User: I have a nanobody designed against endoribonuclease L-PSP from Chaetothyriales. How does it sit on its target?

Target: MSDSNGLTKVFTKNACPPAGPYSQAIKAAGQVWVAGQIPADEQGNLVTGSIAQKTEQCCKNLKAILEEAGSGIEKTVRIGVFLSDMQYFKEMNGEYEKWFTHKPARTCVAVKQLPLGVDVEIEAIAIQ

Starting nanobody: EVQLVESGGGLVRAGGSLRLSCAASLRIPRSWIQLLGWFRQDPGKEREFVAAIPARANIESYPDSVKGRFTISKDNARNAVYLQMNNLKPEDTAVYYCAVGFSLYVAAEDYNYWGQGTQVTVSS

Backbone model:
Amino acid sequence: MSDSNGLTKVFTKNACPPAGPYSQAIKAAGQVWVAGQIPADEQGNLVTGSIAQKTEQCCKNLKAILEEAGSGIEKTVRIGVFLSDMQYFKEMNGEYEKWFTHKPARTCVAVKQLPLGVDVEIEAIAIQ
Amino acid sequence: EVQLVESGGGLVRAGGSLRLSCAASLRIPRSWIQLLGWFRQDPGKEREFVAAIPARANIESYPDSVKGRFTISKDNARNAVYLQMNNLKPEDTAVYYCAVGFSLYVAAEDYNYWGQGTQVTVSS
């Protein structure tokens, strides 16, 4: 629902529930601003296994949230990828490219820590 | 401002089970609490991460050493966190600590309040 500032909170059961004081996404200014997605499924289970499988779950979460917002992966314009170690870059990229075939703008970096000790987190901005 | 008291430790034979409890007394807003965790420590060693769960979600995090054997759970109404430990091994012998953090980071230095610990001893 839109508030007096033109902000609409997005929530779907088809992606990982929020783990803290944030929304899955916000719709505003003709755009969808999607919170960083960790590799947890809609039941909150952290994905075990390969970096590709973890990246896939992050992308599934992004897709579900964007679709709930009336957008889609194909409408993303900016992607942030955060890794626990740059050694994961090639494997992450291999899965990532299956999802973002339109090649949105991207930053990919390694960070000191990610929430819950995960190895991949992906955020997105899309047009509505 | 947060007081944590662990219970449920003791002596158990290898292969056995124990359930640890941690009762919290809060003198701060509950909304500041983001993460609940368990750690363990042998004398002379660093604290080892054992389990974590966010206060507002059921996303459980474990190291490989305990995955599948230990389960963290929470009861927000009672300000309590639990650790179910199954198929215990002698290497699980340690002092177990519950902890509360204001972030979602699982490293020991990111937790803000700690309990006094409860001893778990697993005999062969």

Reply: Its CDR2 and CDR3 meet a patch of target loops centred on L116, with each chain numbered sequentially rather than by an antibody scheme. Binder P54, I59 and V106 surround that leucine, while S61 and L104 hydrogen-bond to its backbone. Nearby, binder Y105 lies against target Q113, L114 and P115, and binder D110 hydrogen-bonds to Q113. All structures and binding effects here are computed, not measured, and may be mistaken.

User: What happens with P54I and S61D in the nanobody?

Reply: This candidate is predicted to diminish binding greatly. Originally, P54 rests against target A19 and L116, and S61 bonds to the L116 backbone. The variant cannot be placed reliably, so its contacts are unknown. Losing proline's rigidity or putting a charge beside a hydrophobic patch could each be costly. The start remains the working design.

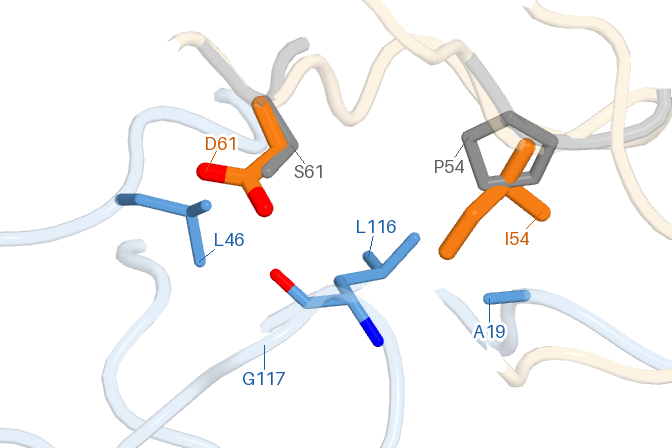
P54I and S61D overlaid on the earlier pose near target A19, L46, L116 and G117, with old side chains gray, new ones orange and target residues blue. Here and below, any dashes link polar atoms that lie close in one sampled model; the discussion ignores those that don't recur across predictions.

User: How about P54F with A57G?

Reply: Predicted affinity is far lower, and neither swap is kept. Both original residues touch target A19, and no dependable arrangement emerges for their replacements. Phenylalanine may be too large for proline's space, while glycine removes a contacting methyl group and may loosen CDR2.

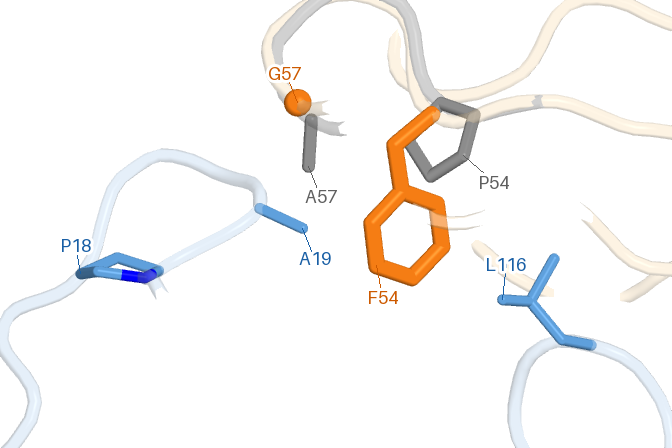
P54F and A57G beside target P18, A19 and L116.

User: And I59R with L104I?

Reply: The pair is predicted to destabilize the complex severely and is dropped. Binder I59 sits among target C16, G44, L46 and L116, a largely nonpolar setting that probably suits arginine poorly. Binder L104 touches target A19 and P115, and isoleucine's branching nearer the main chain might disturb its backbone bond to L116. Without a trustworthy new pose, both explanations are inferences.

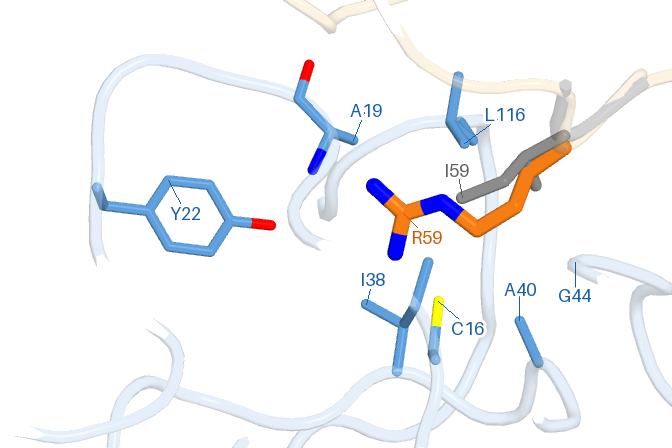
I59R overlaid on the earlier pose, among target residues including C16, Y22, G44 and L116.

User: What do I59N and V106W do?

Reply: This candidate is expected to be a much weaker binder, so the working design stands. Both original side chains contact target L116, but where the variant sits is uncertain. Asparagine would make one hydrophobic contact polar, and tryptophan might crowd the other.

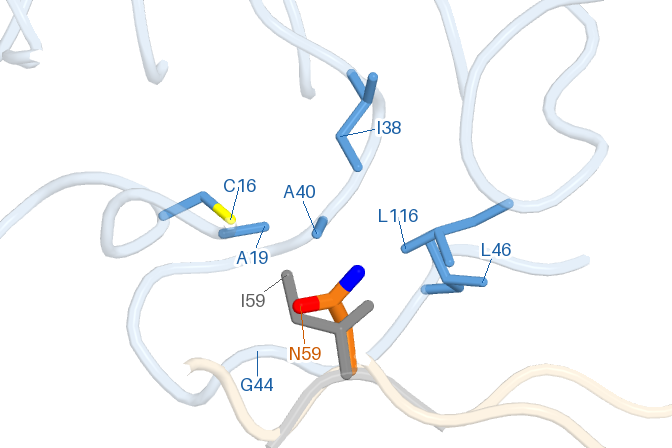
I59N overlaid on the earlier pose, with target residues including C16, G44, L46 and L116.

User: What about S61M and Y105L?

Reply: They make a far poorer predicted binder, with no settled position on the target, and are discarded. Methionine lacks the hydroxyl that serine offers the target L116 backbone. Leucine may cover less of target Q113, L114 and P115 than tyrosine's broad ring does. Either loss could be responsible.

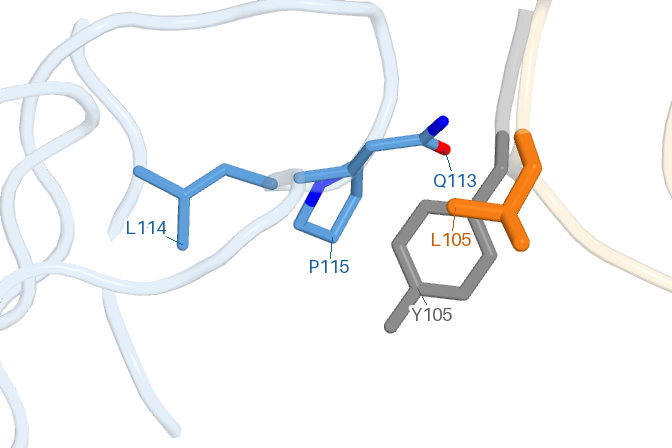
Y105L next to target Q113, L114 and P115.

User: How does S61R do alone?

Reply: It is predicted to diminish binding sharply, so S61 stays. Here the effect belongs to a single swap. The new contacts cannot be assigned, but a long, charged arginine probably cannot fit where the small serine reaches the target L116 backbone.

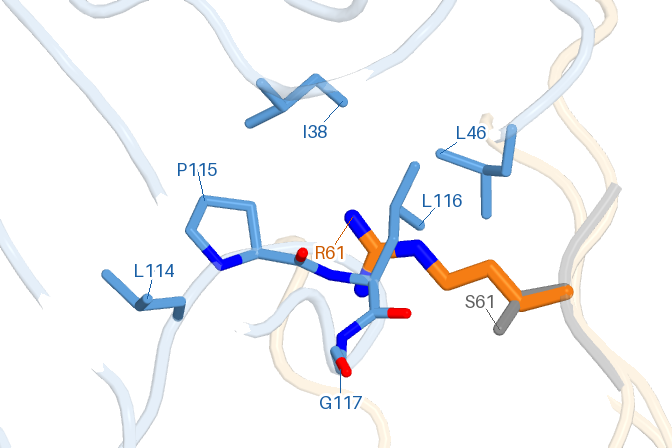
S61R overlaid on the earlier pose, near target residues including L46, P115, L116 and G117.

User: And V106I alone?

Reply: It is predicted to boost binding, and this candidate becomes the working design. Valine touches target L116, whereas isoleucine keeps that contact and also reaches G117. Its extra carbon seems to fill a little spare room while preserving the branched, hydrophobic character of the position.

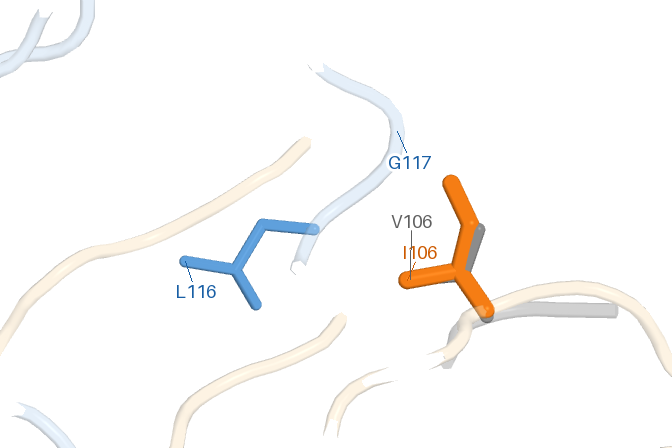
V106I beside target L116 and G117.

User: What comes of S61L with Y105D?

Reply: Predicted affinity is much lower than for the V106I design, which is retained. Leucine cannot reproduce serine's side-chain hydrogen bond to target L116, and aspartate puts a small, charged group where a ring meets target Q113, L114 and P115. Both are plausible causes, though the variant's placement is too uncertain to check them.

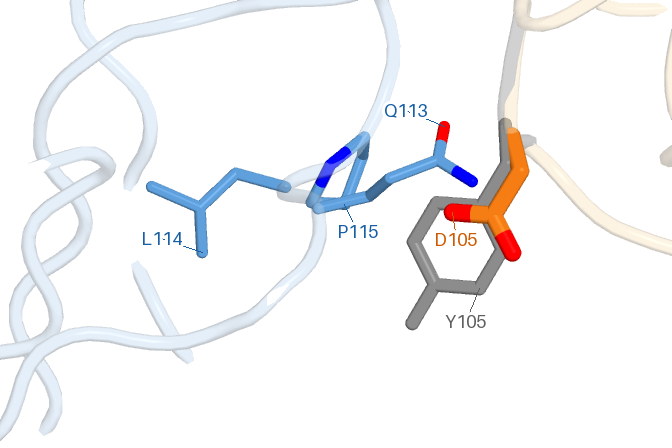
Y105D overlaid on the earlier pose beside target Q113, L114 and P115.

User: How do R56A and E60K fare?

Reply: Together they are predicted to stabilize the complex, and both join the working design. Before and after, binder position 56 only grazes target P18, A19 and G20, and position 60 only brushes target G44 and L46. The contacts therefore do not explain the gain. Rearranging charge at the rim might help, but neither swap can be credited separately.

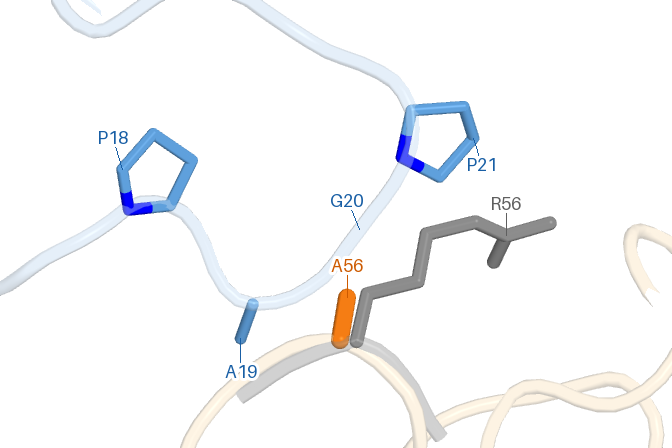
R56A near target P18, A19, G20 and P21.

User: What if A56M is combined with I59L?

Reply: The result is a much poorer predicted binder and is set aside. Methionine makes firmer contact than alanine, settling against target G20 and P21. Leucine keeps target C16, G44 and L116 but loses L46, and elsewhere binder Y105 loses target P115. The added contact at the edge apparently cannot offset a disturbed fit in the centre.

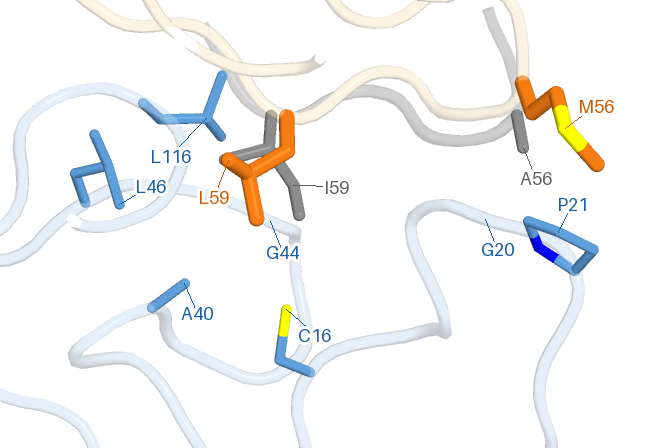
I59L and A56M among target residues including C16, G20, P21, L46 and L116.

User: What does D110S do?

Reply: Predicted affinity is essentially unchanged, and the working design keeps D110. Aspartate hydrogen-bonds to target Q113, while serine here hardly reaches it. That suggests the bond adds little, perhaps because water can satisfy the same groups.

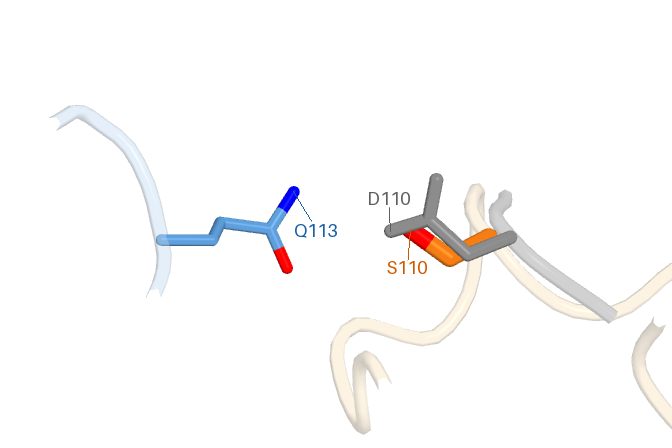
D110S beside target Q113.

User: And I59L with Y105F?

Reply: This pair is predicted to destabilize the complex greatly, so neither is adopted. Phenylalanine retains the ring's contacts with target Q113, L114 and P115. Leucine gains target A19 but again loses L46. That shared loss in both I59L candidates suggests isoleucine's shape matters, although the swap never appears alone and tyrosine's missing hydroxyl could contribute here.

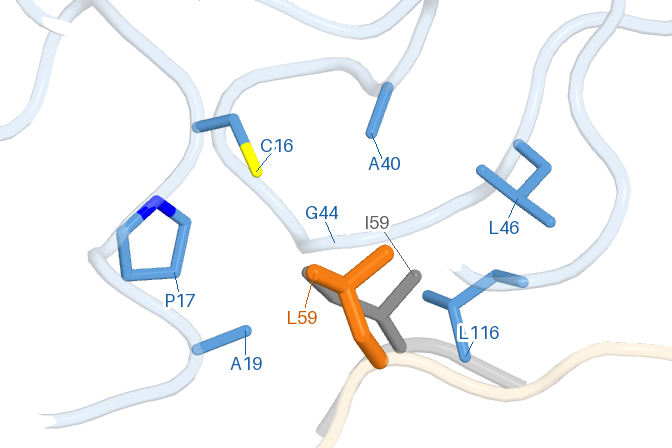
I59L among target residues including C16, A19, G44, L46 and L116.

User: What about P54E and L104Q?

Reply: This candidate is expected to be a far weaker binder and is not carried forward. Between them, the original side chains meet target A19, P115 and L116, all nonpolar. No reliable bound structure emerges, but burying glutamate or glutamine there would probably mean shedding water without finding good polar partners.

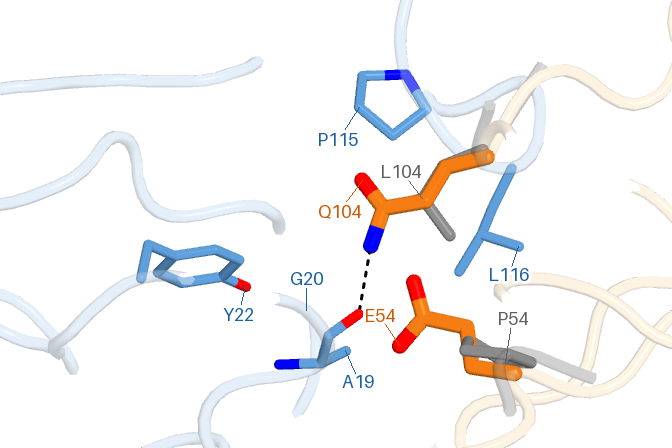
L104Q and P54E with target A19, G20, Y22, P115 and L116.

User: How does D110S do alongside Y111W?

Reply: Predicted affinity is higher, and both swaps enter the working design. This time S110 hydrogen-bonds to target Q113, as aspartate does. Neither tyrosine nor tryptophan at binder position 111 touches the target consistently. Since D110S alone is neutral, the gain seems to depend on Y111W, by itself or with serine, perhaps through the shape of CDR3.

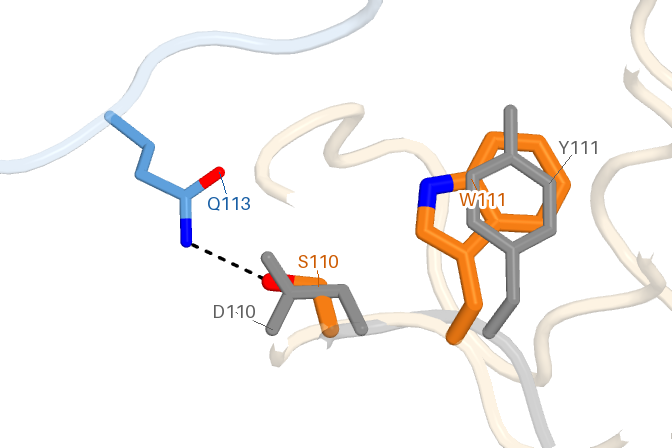
D110S and Y111W with target Q113.

User: What happens with W32R?

Reply: It gives a better predicted binder and is kept. Neither residue at this CDR1 position makes lasting contact with the target. Elsewhere, binder Q34 comes to rest against target P21, while binder A57 loses target A19. The effect thus looks indirect, possibly a shift in how the loops sit.

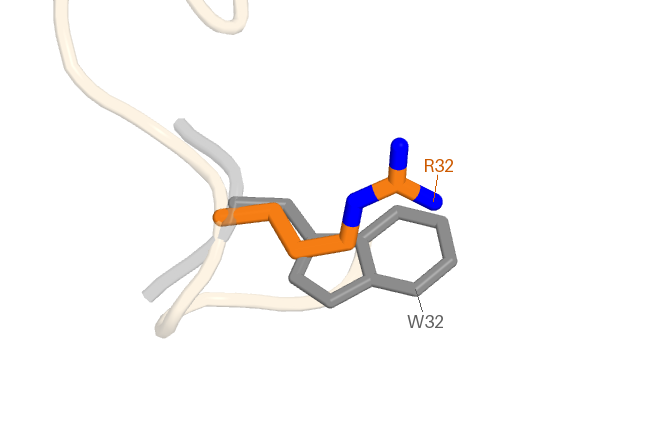
W32R, with no target residue near enough to be drawn.

User: Which design comes out best overall?

Reply: The one carrying W32R, R56A, E60K, V106I, D110S and Y111W. It is expected to be a much stronger binder than the start, and its interface is modelled with confidence.

Final nanobody: EVQLVESGGGLVRAGGSLRLSCAASLRIPRSRIQLLGWFRQDPGKEREFVAAIPAAANIKSYPDSVKGRFTISKDNARNAVYLQMNNLKPEDTAVYYCAVGFSLYIAAESWNYWGQGTQVTVSS

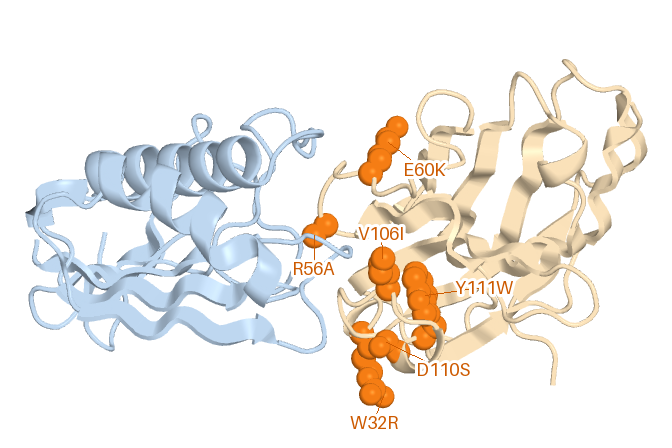
The final complex, with the target pale blue, the binder pale orange and side chains that differ from the start as orange spheres.

User: What does this target want from a binder?

Reply: The predictions favor a close hydrophobic fit around target L116, supplied by proline at binder position 54 and isoleucines at 59 and 106. They also favor hydrogen bonds to that leucine's backbone, from the small S61 side chain and the L104 main chain. Binder L104 and the aromatic Y105 cover target P115. Around this core, binder S110 and the A107 backbone bond to target Q113, and binder Q34 meets target P21.

Candidates that put charged, polar or much larger side chains at the hydrophobic positions, replace S61 or carry I59L all have far lower predicted affinity, although most involve paired swaps that blur the cause. The predictions favor preserving the core, extending it modestly as with V106I, and making larger chemical changes at peripheral binder positions such as 32, 56, 60 and 111.